Computed Mutants of an Antibody Fv against a Mycobacterial STAS Domain

Our target is a STAS domain-containing protein from Mycobacteriaceae: MTTEELNPEAVRIAVAGDLDASNHDQFADYVWRRTAECRRLVLDLRGLEFFSTAGINAIAAIDGWCAEAGIEWTLLANPMVTRVLQICDEHPGTAAASV
The starting antibody Fv, heavy chain (HC) then light chain (LC), each numbered sequentially: VH: QVQLQESGAELVRPGASVKLSCKASGYTSTSGAFNWVKQRPGQGLEWIGNIFPLFNNANYNQKFKDKATLTVDKSSNTAYIQLSSPTSEDSAVYYCTRSVNATQYWGQGTTLTVSA VL: DIQLTQSPALMSASPGEKVTMTCSASSSVQSIYWYQQKPRSSPKPWIYLTSNLASGVPARFSGSGSGTSYSLTISSMEAEDAATYYCQQNRNGHWTFGGGTKLELK

Folding the sequences together gives this model.
């Protein structure tokens, strides 16, 4: 996981490899820690090679955190992540293009 | 104006399932969770769990995992809590909450009384 | 689960006194939320993200802390501040409330 400060109010977090039951809490904590002082988050999941239902729980926790903290966020997905989110009959929150 | 309107007070017999509602209005976003909080008379606050409309997933405090079922209807922006096999320990005020852009809103609370 | 311990459970203060109450977490959290509750009323958001006052909260209130130790302070007690105050944490979307501090007017 890498963090890029785009400007004083915006953070981009990029994730590569796997997001599953073994690391979803660490991922959510990482995002939570890195967004404590920001107003905008770009969550970049285009580098993910595996994304499980535990990953959905982590994304939901981030959605909840952003609503509580007043953070506007955007999800950048690859085709695999998009398909997993669509199977749940859900769209990325206000961060990604809503249907 | 954001508002959370909870269903009215309930009086139920032990064992009779009950379903409470919380309708959100005054905003268009479906992001974030509905959180449910229980408060028994003269006691503190307990988190029951939450549900995320965007992901249709619920998370529970372990204490309430076999007691409460959380659901949401995205089209009406209404969250529900169903309490199975109520006992006198379930007699409480039930609050729903939701955050929108850092502002946290609370419903007025629903009083549930389980006759014993 | 992260346990929150509030101290003291009950306290009194005269008008004009400085009031400080604490919230201790069993493991590190990034921030704490505070709620004010008066009898027969719903809890009201009071302080969010450790130190930000909710809308309408008087400037005499402040919050501070980090890690496992957090506090709510009233610089000068007023009669309307008599209430029960709860702290709350939200790590990973799971909430825990403290047991509350009841503040009475002396």
């Amino acid at each position: 996981m890498t963090t890029e400060e785009l400007n004083p109010e915006a953070v981009r977090i990029a994730v590569a490899g796997d997001l599953d039951a073994s690391n979803h809490d660490q991922f959510a904590d990482y995002v939570w820690r890195r967004t404590a002082e920001c107003r905008r988050l770009v969550l970049d999941l285009r580098g993910l090679e595996f994304f499980s239902t535990a990953g959905i729980n982590a994304i939901a926790a981030i959605d909840g955190w952003c609503a509580e903290a007043g953070i506007e966020w955007t999800l950048l997905a690859n085709p695999m992540v998009t398909r997993v989110l669509q199977i749940c009959d859900e769209h990325p929150g206000t961060a990604a293009a809503s249907v | 104006q954001v508002q959370l309107q909870e269903s009215g007070a309930e009086l139920v017999r032990p064992g009779a399932s009950v379903k409470l509602s919380c309708k959100a209005s005054g905003y268009t976003s479906t992001s974030g969770a509905f959180n449910w909080v229980k408060q028994r008379p003269g006691q503190g606050l307990e988190w029951i769990g939450n549900i995320f409309p965007l992901f249709n997933n619920a998370n529970y405090n372990q204490k309430f995992k076999d007691k409460a079922t959380l659901t949401v209807d995205k089209s009406s922006n209404t969250a529900y809590i169903q309490l199975s096999s109520p006992t006198s320990e379930d007699s409480a005020v039930y609050y729903c909450t939701r955050s929108v852009n850092a502002t946290q809103y609370w419903g007025q609370g629903t009083t549930l009384t389980v006759s014993a | 689960d992260i346990q929150l311990t509030q101290s003291p459970a009950l306290m009194s203060a005269s008008p004009g006194e400085k009031v400080t109450m604490t919230c201790s977490a069993s493991s590190s959290v990034q921030s704490i939320y505070w709620y004010q509750q008066k009898p027969r009323s719903s809890p009201k958001p009071w302080i969010y993200l450790t130190s930000n006052l909710a809308s309408g909260v008087p400037a005499r209130f402040s919050g501070s802390g980090s890690g496992t130790s957090y506090s709510l302070t009233i610089s000068s007690m007023e009669a309307e501040d008599a209430a029960t105050y709860y702290c709350q944490q939200n790590r990973n979307g799971h909430w825990t409330f403290g047991g509350g501090t009841k503040l009475e007017l002396k």
Every structure and every binding outcome here is computed, not measured, and any of them may be wrong.

The first mutant carries two mutations in CDR-H2, HC F52->R and HC L54->F. In the template, which is the starting design, F52 packs against A60 and G64 of the target, while L54 only grazes D63, E90, H91 and P92. Predicted binding is weaker, so the template stays. R52 still lies against A60 and its side chain hydrogen-bonds to that residue's backbone, but the contact with G64 is gone. F54 now packs on E90. Perhaps a charged side chain is a poor trade for an aromatic ring here, though the two mutations are not separated.

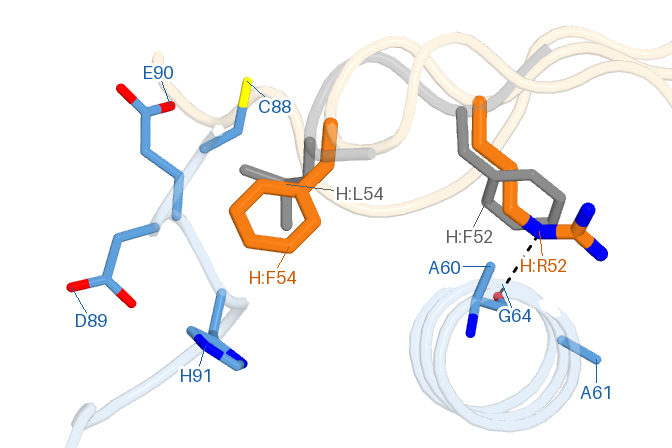
Close-up of HC F52->R and HC L54->F, old side chains gray and new ones orange, with target residues A60, A61, G64, C88, D89, E90 and H91 in blue. Throughout, dashed lines are the polar contacts of just the one model drawn; the discussion ignores those that don't recur across predictions.

Next come three mutations on the same template: HC G32->D in CDR-H1, and LC R91->Q and LC N92->M in CDR-L3. G32 gives a backbone hydrogen bond to target D63. R91 forms a salt bridge with D29, packs on W32 and sits near the like-charged R33. N92 lies loosely by D25, A28, D29 and A61. The combination is predicted to be strongly deleterious, and the template holds. The model finds no placement it can trust, so there are no new contacts to read. A likely contributor is the lost positive charge opposite D29.

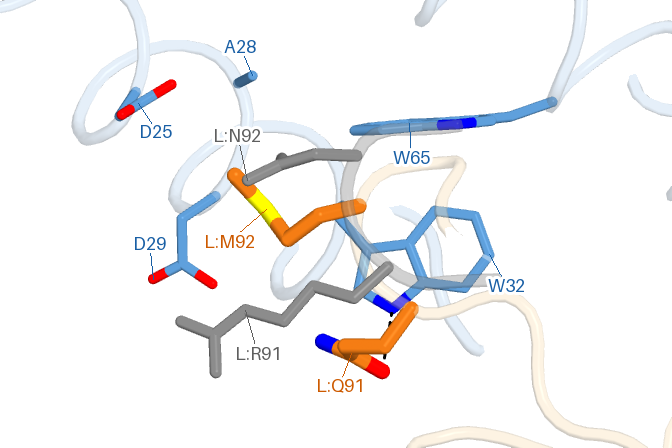
Close-up of LC N92->M and LC R91->Q, with target residues D25, A28, D29, W32 and W65.

The following mutant has HC S31->D in CDR-H1, HC F55->R in CDR-H2 and LC Y33->D in CDR-L1. S31 is only near D63, and Y33 only near W65 and E68. F55 does more, packing on I56, I59, A60 and D63. Computed binding goes down by a large margin, and we keep the template. Again the docked arrangement is unreliable. I would suspect R55 in particular, since it brings a charge to a largely greasy patch, but D31 and D33 also add negative charge beside target acids.

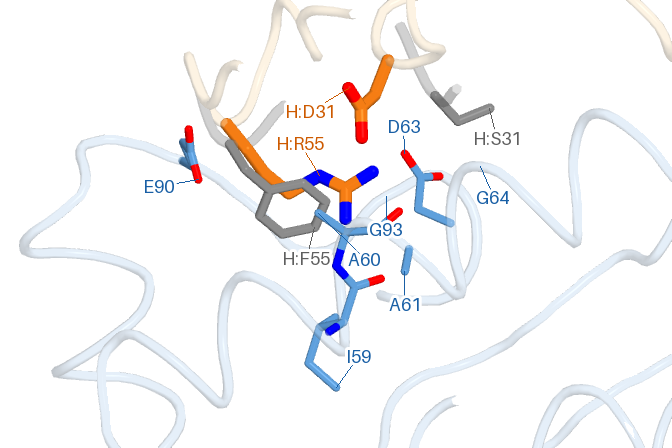
Close-up of HC F55->R and HC S31->D, the variant laid onto the earlier design's pose, with target residues I59, A60, A61, D63, G64, E90 and G93.

Now two light-chain mutations, LC Q30->F in CDR-L1 and LC N90->Y in CDR-L3. Q30 packs on W32 and R33 of the target; N90 hydrogen-bonds to E68. This pair is predicted to be neutral, and the template is retained. F30 keeps W32 and swaps R33 for A36. Y90 gives up E68, but its side chain hydrogen-bonds to the backbones of A61 and W65 and it packs on G64 and W65. Meanwhile HC S99 picks up a hydrogen bond to E68. Gains and losses may simply balance.

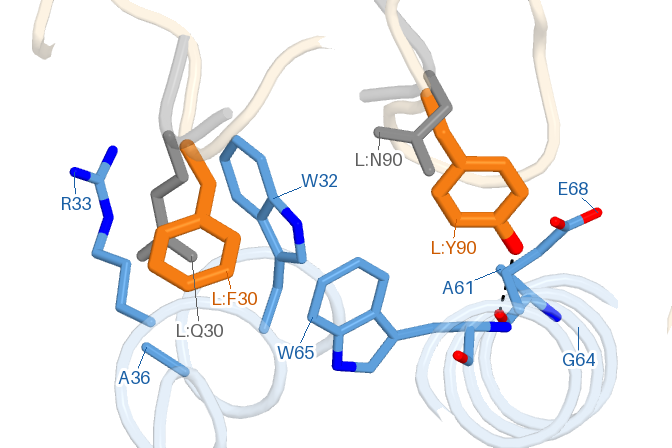
Close-up of LC N90->Y and LC Q30->F, with target residues W32, R33, A36, A61, G64, W65 and E68.

HC P53->Y in CDR-H2 and LC N92->T in CDR-L3 go in together. Neither old residue has a firm grip: P53 skirts E90, and N92 skirts D25, A28, D29 and A61. The modelled interface deteriorates badly, and the template is unchanged. Neither Y53 nor T92 holds a lasting contact, and elsewhere HC F55 loses D63 and LC L49 loses W65. Those losses point the right way, but they don't fully explain so large a drop.

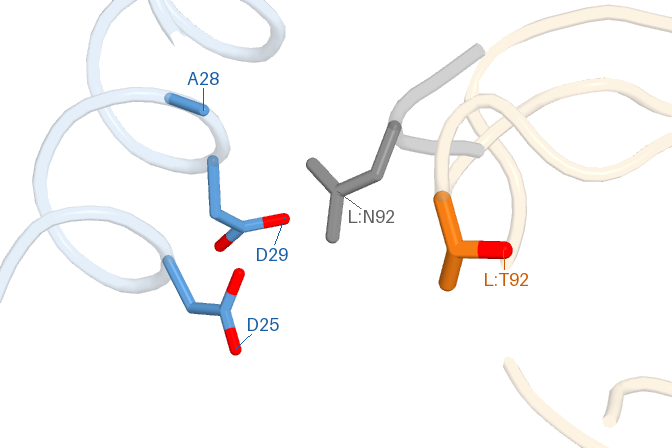
Close-up of LC N92->T, with target residues D25, A28 and D29.

Another triple: HC S31->D, LC L49->H in CDR-L2, and LC N92->P. S31 and N92 have the same loose contacts as before, while L49 packs on W65 and A69. The outcome is a computed tie, and the template remains in place. H49 keeps W65, loses A69 and reaches A36, also hydrogen-bonding to its backbone. P92 packs on W32, A61 and W65, and LC I2 and V29 join in on W32. LC Y33 now hydrogen-bonds to the backbone of E68. Against all that, D31 sits close to D63, a likely repulsion that may offset the gains.

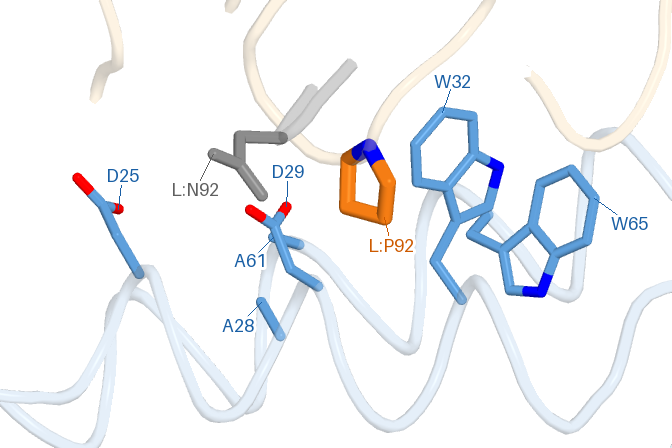
Close-up of LC N92->P, with target residues D25, A28, D29, W32, A61 and W65.

We return to familiar positions with HC G32->K, HC F55->K and LC Y33->N. At stake are G32's backbone hydrogen bond to D63, F55's packing on I56, I59, A60 and D63, and Y33's light touch on W65 and E68. Predicted binding is far weaker, and the template survives. The model gives no dependable pose. Lysine at 55, like arginine before it, puts a charge where an aromatic ring had packed, which probably hurts.

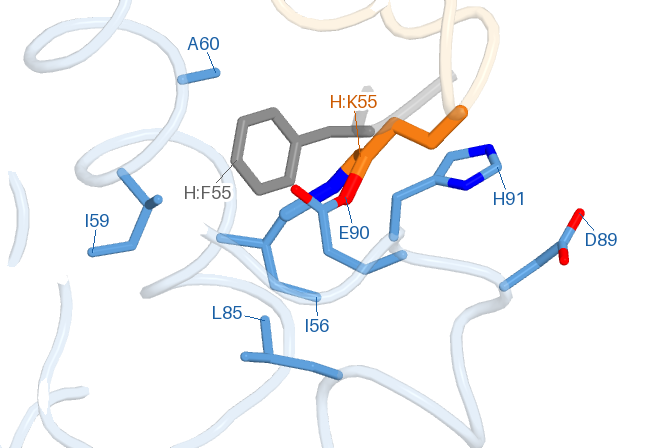
Close-up of HC F55->K, with target residues I56, I59, A60, L85, D89, E90 and H91.

Then HC G32->N, HC N101->Q in CDR-H3 and LC R91->D. G32 and R91 have the roles already described, and N101 only brushes A67 and G70. This is predicted to be highly deleterious, and the template carries on. Once more no trustworthy pose emerges. Aspartate at 91 would set a negative charge against D29 in place of a salt bridge, a plausible part of the trouble.

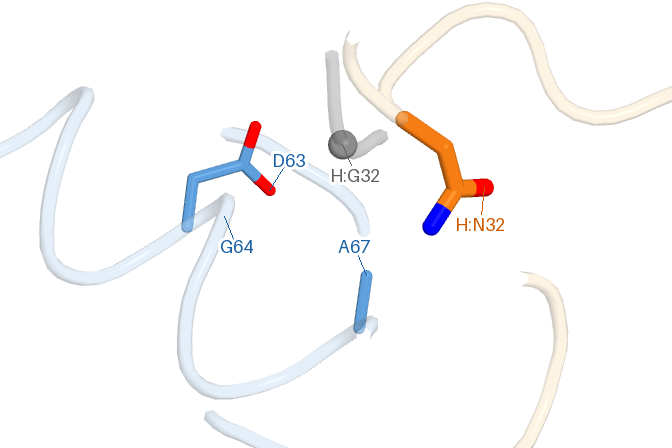
Close-up of HC G32->N, the variant laid onto the earlier design's pose, with target residues D63, G64 and A67.

The next mutant pairs HC N57->Y in CDR-H2 with LC L49->F in CDR-L2. The antibody's N57 hydrogen-bonds to the target's own N57, and L49 packs on W65 and A69. Computed binding goes up, and this mutant becomes the new template. Y57 keeps the hydrogen bond and adds packing on I56, N57 and A60; F49 adds E68 to its old contacts. The pose shifts too: HC F55 trades I56 for W73, LC Y33 gains a hydrogen bond to E68, and LC R91 no longer packs on W32. The larger aromatic side chains probably help by covering more surface, but the pair was tested only together.

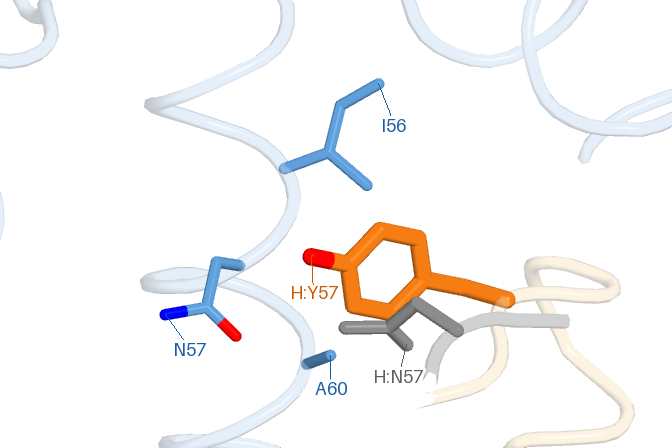
Close-up of HC N57->Y, with target residues I56, N57 and A60.

From this new template we take HC Y57->S and, in CDR-H3, HC S99->N. Y57 has the packing and hydrogen bond just described, and S99 packs on E68. Predicted binding is weaker, so Y57 and S99 stay. S57 still hydrogen-bonds to target N57 but loses the packing, as one expects from so small a side chain. N99 adds A67, and F55 regains I56, evidently without making up the difference.

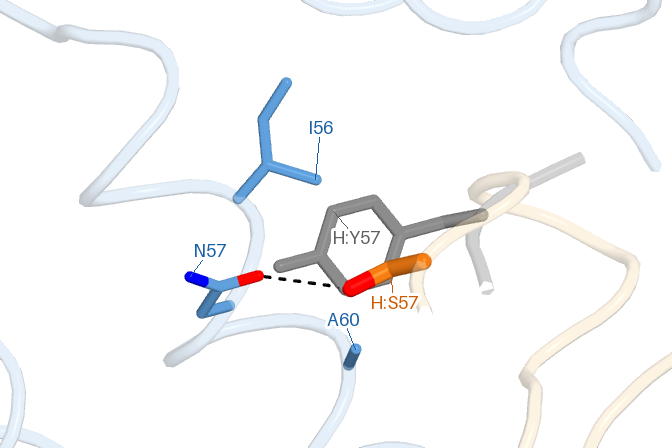
Close-up of HC Y57->S, with target residues I56, N57 and A60.

HC Y57->V comes with LC F49->Y. The first replaces that same tyrosine; the second replaces a phenylalanine packed on W65, E68 and A69. The modelled interface deteriorates, and the template is kept. V57 merely skims I56 and N57. Y49 moves over to A36, packing there and hydrogen-bonding to its backbone. The pose shifts, with F55 back on I56 but off W73, and Y33 losing E68. Valine has neither the ring nor the polar group of tyrosine, which may account for some of the loss.

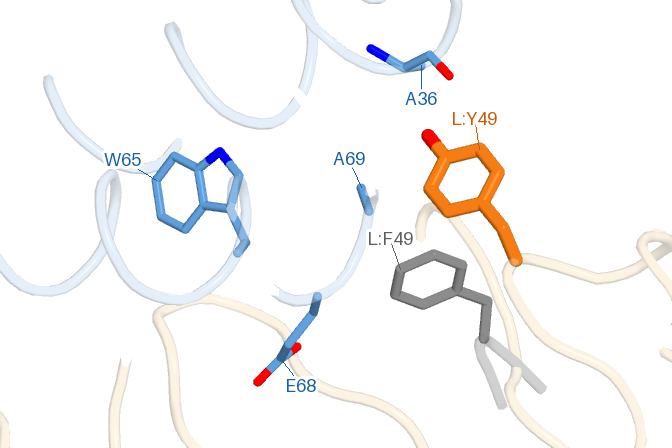
Close-up of LC F49->Y, with target residues A36, W65, E68 and A69.

HC G32->Q is combined with HC Y57->N, which restores the starting residue at 57. G32 still supplies its backbone hydrogen bond to D63. The pair is predicted to be deleterious, and the template stands. Q32 hovers near D63 and A67 without that bond. N57 keeps its hydrogen bond but not the packing. In a shifted pose, F55 gives up D63 and W73 for I56, and Y33 loses E68. The missing aromatic packing at 57 is again a reasonable suspect.

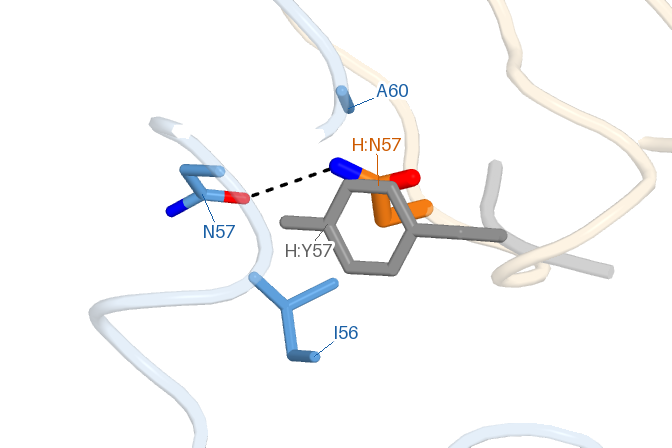
Close-up of HC Y57->N, with target residues I56, N57 and A60.

HC G32->Q returns, this time with HC N59->R in CDR-H2. N59 only approaches target N57. Computed binding falls steeply, and the template stays put. No reliable pose comes out, so contacts cannot explain the result. Q32 did less damage in its previous company, which hints that R59 adds to the problem, but nothing isolates it.

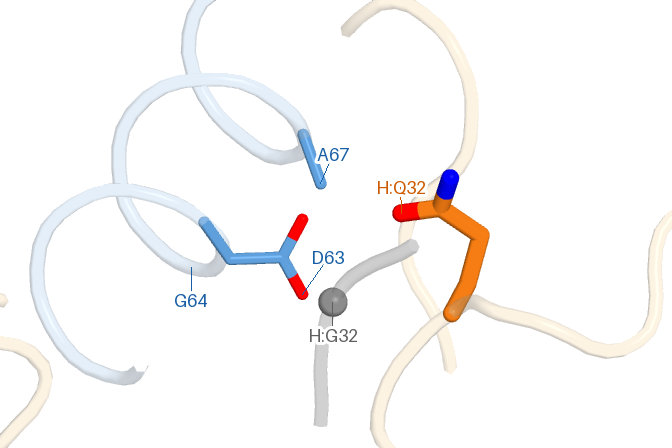
Close-up of HC G32->Q, with target residues D63, G64 and A67.

Here are HC S31->K, HC F55->K and LC G93->V in CDR-L3. S31 lies near D63 and A67, G93 has no lasting contact, and F55 now packs on I59, A60, D63, W73 and L85. The result is a much weaker predicted binder, and the template is untouched. The pose cannot be trusted. Losing the ring at 55 for a charged chain is the likeliest culprit, as in the earlier mutants there.

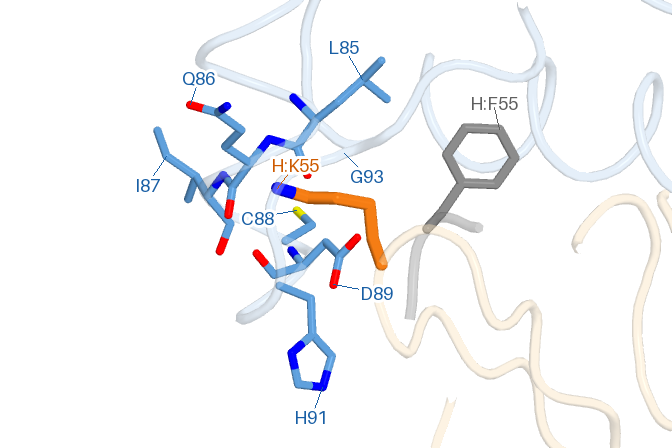
Close-up of HC F55->K, the variant laid onto the earlier design's pose, with target residues L85, Q86, I87, C88, D89, H91 and G93.

The next mutant combines HC S31->N, HC A58->T in CDR-H2 and LC F49->L, which brings back the starting leucine. S31 lies near D63 and A67, A58 has no steady contact, and F49 packs on W65, E68 and A69. The modelled interface improves, and these mutations are carried forward. N31 hydrogen-bonds to D63, T58 just reaches G93, and L49 packs on W32, W65 and A69. F55 leaves A60, D63 and W73 but gains a backbone-to-backbone hydrogen bond with D89, and HC N56 hydrogen-bonds to D89 through both its side chain and its backbone. The new polar contacts with acids probably help; which mutation matters most is unknown.

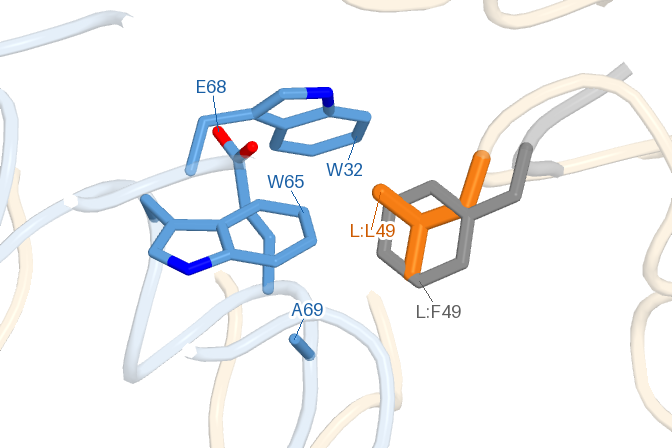
Close-up of LC F49->L, with target residues W32, W65, E68 and A69.

That mutant is the overall best, and its predicted binding is far stronger than the start's. It differs from the start only in the heavy chain, at S31->N, N57->Y and A58->T: VH: QVQLQESGAELVRPGASVKLSCKASGYTSTNGAFNWVKQRPGQGLEWIGNIFPLFNYTNYNQKFKDKATLTVDKSSNTAYIQLSSPTSEDSAVYYCTRSVNATQYWGQGTTLTVSA VL: DIQLTQSPALMSASPGEKVTMTCSASSSVQSIYWYQQKPRSSPKPWIYLTSNLASGVPARFSGSGSGTSYSLTISSMEAEDAATYYCQQNRNGHWTFGGGTKLELK

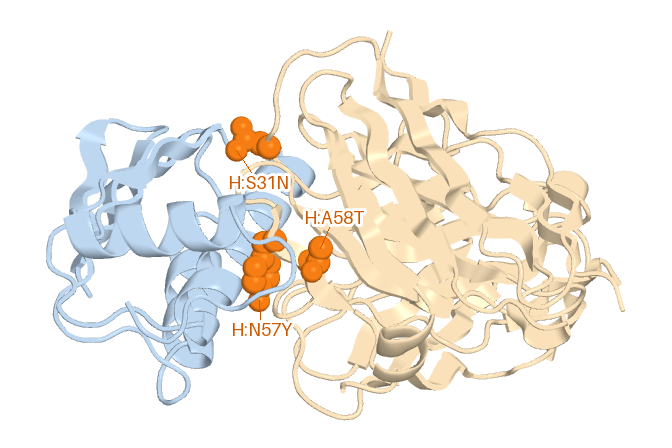
The whole final complex, target pale blue and binder pale orange, with the side chains that differ from the start as orange spheres.

So what does this target want from a binder, as far as the predictions go? They favor a greasy aromatic at HC 55, against I59 and L85; every mutant with lysine or arginine there fared far worse, though always with other changes. They favor tyrosine at HC 57, which both packs on I56, N57, A60 and C88 and hydrogen-bonds to N57. Serine, valine and asparagine all did worse, again in company. At HC 52, phenylalanine looks preferable to arginine, on one paired test.

Around the acids, polar or positive groups suit. N31 and the backbone of G32 meet D63, HC N56 and K74 meet D89, LC Y33 and N90 meet E68, and LC R91 pairs with D29. The predictions favor keeping G32, since no replacement helped, and keeping R91's positive charge, since glutamine and aspartate both sat in failed mutants. At LC 49, leucine and phenylalanine each appear in an improved design, so a greasy side chain facing W65 and A69 seems suitable, with no clear winner between them. LC 92 remains open: proline was tolerated in one combination, while methionine and threonine appeared in poor ones.

Above all, the predictions advise against putting charge into the greasy patch under HC 55, or negative charge opposite D29.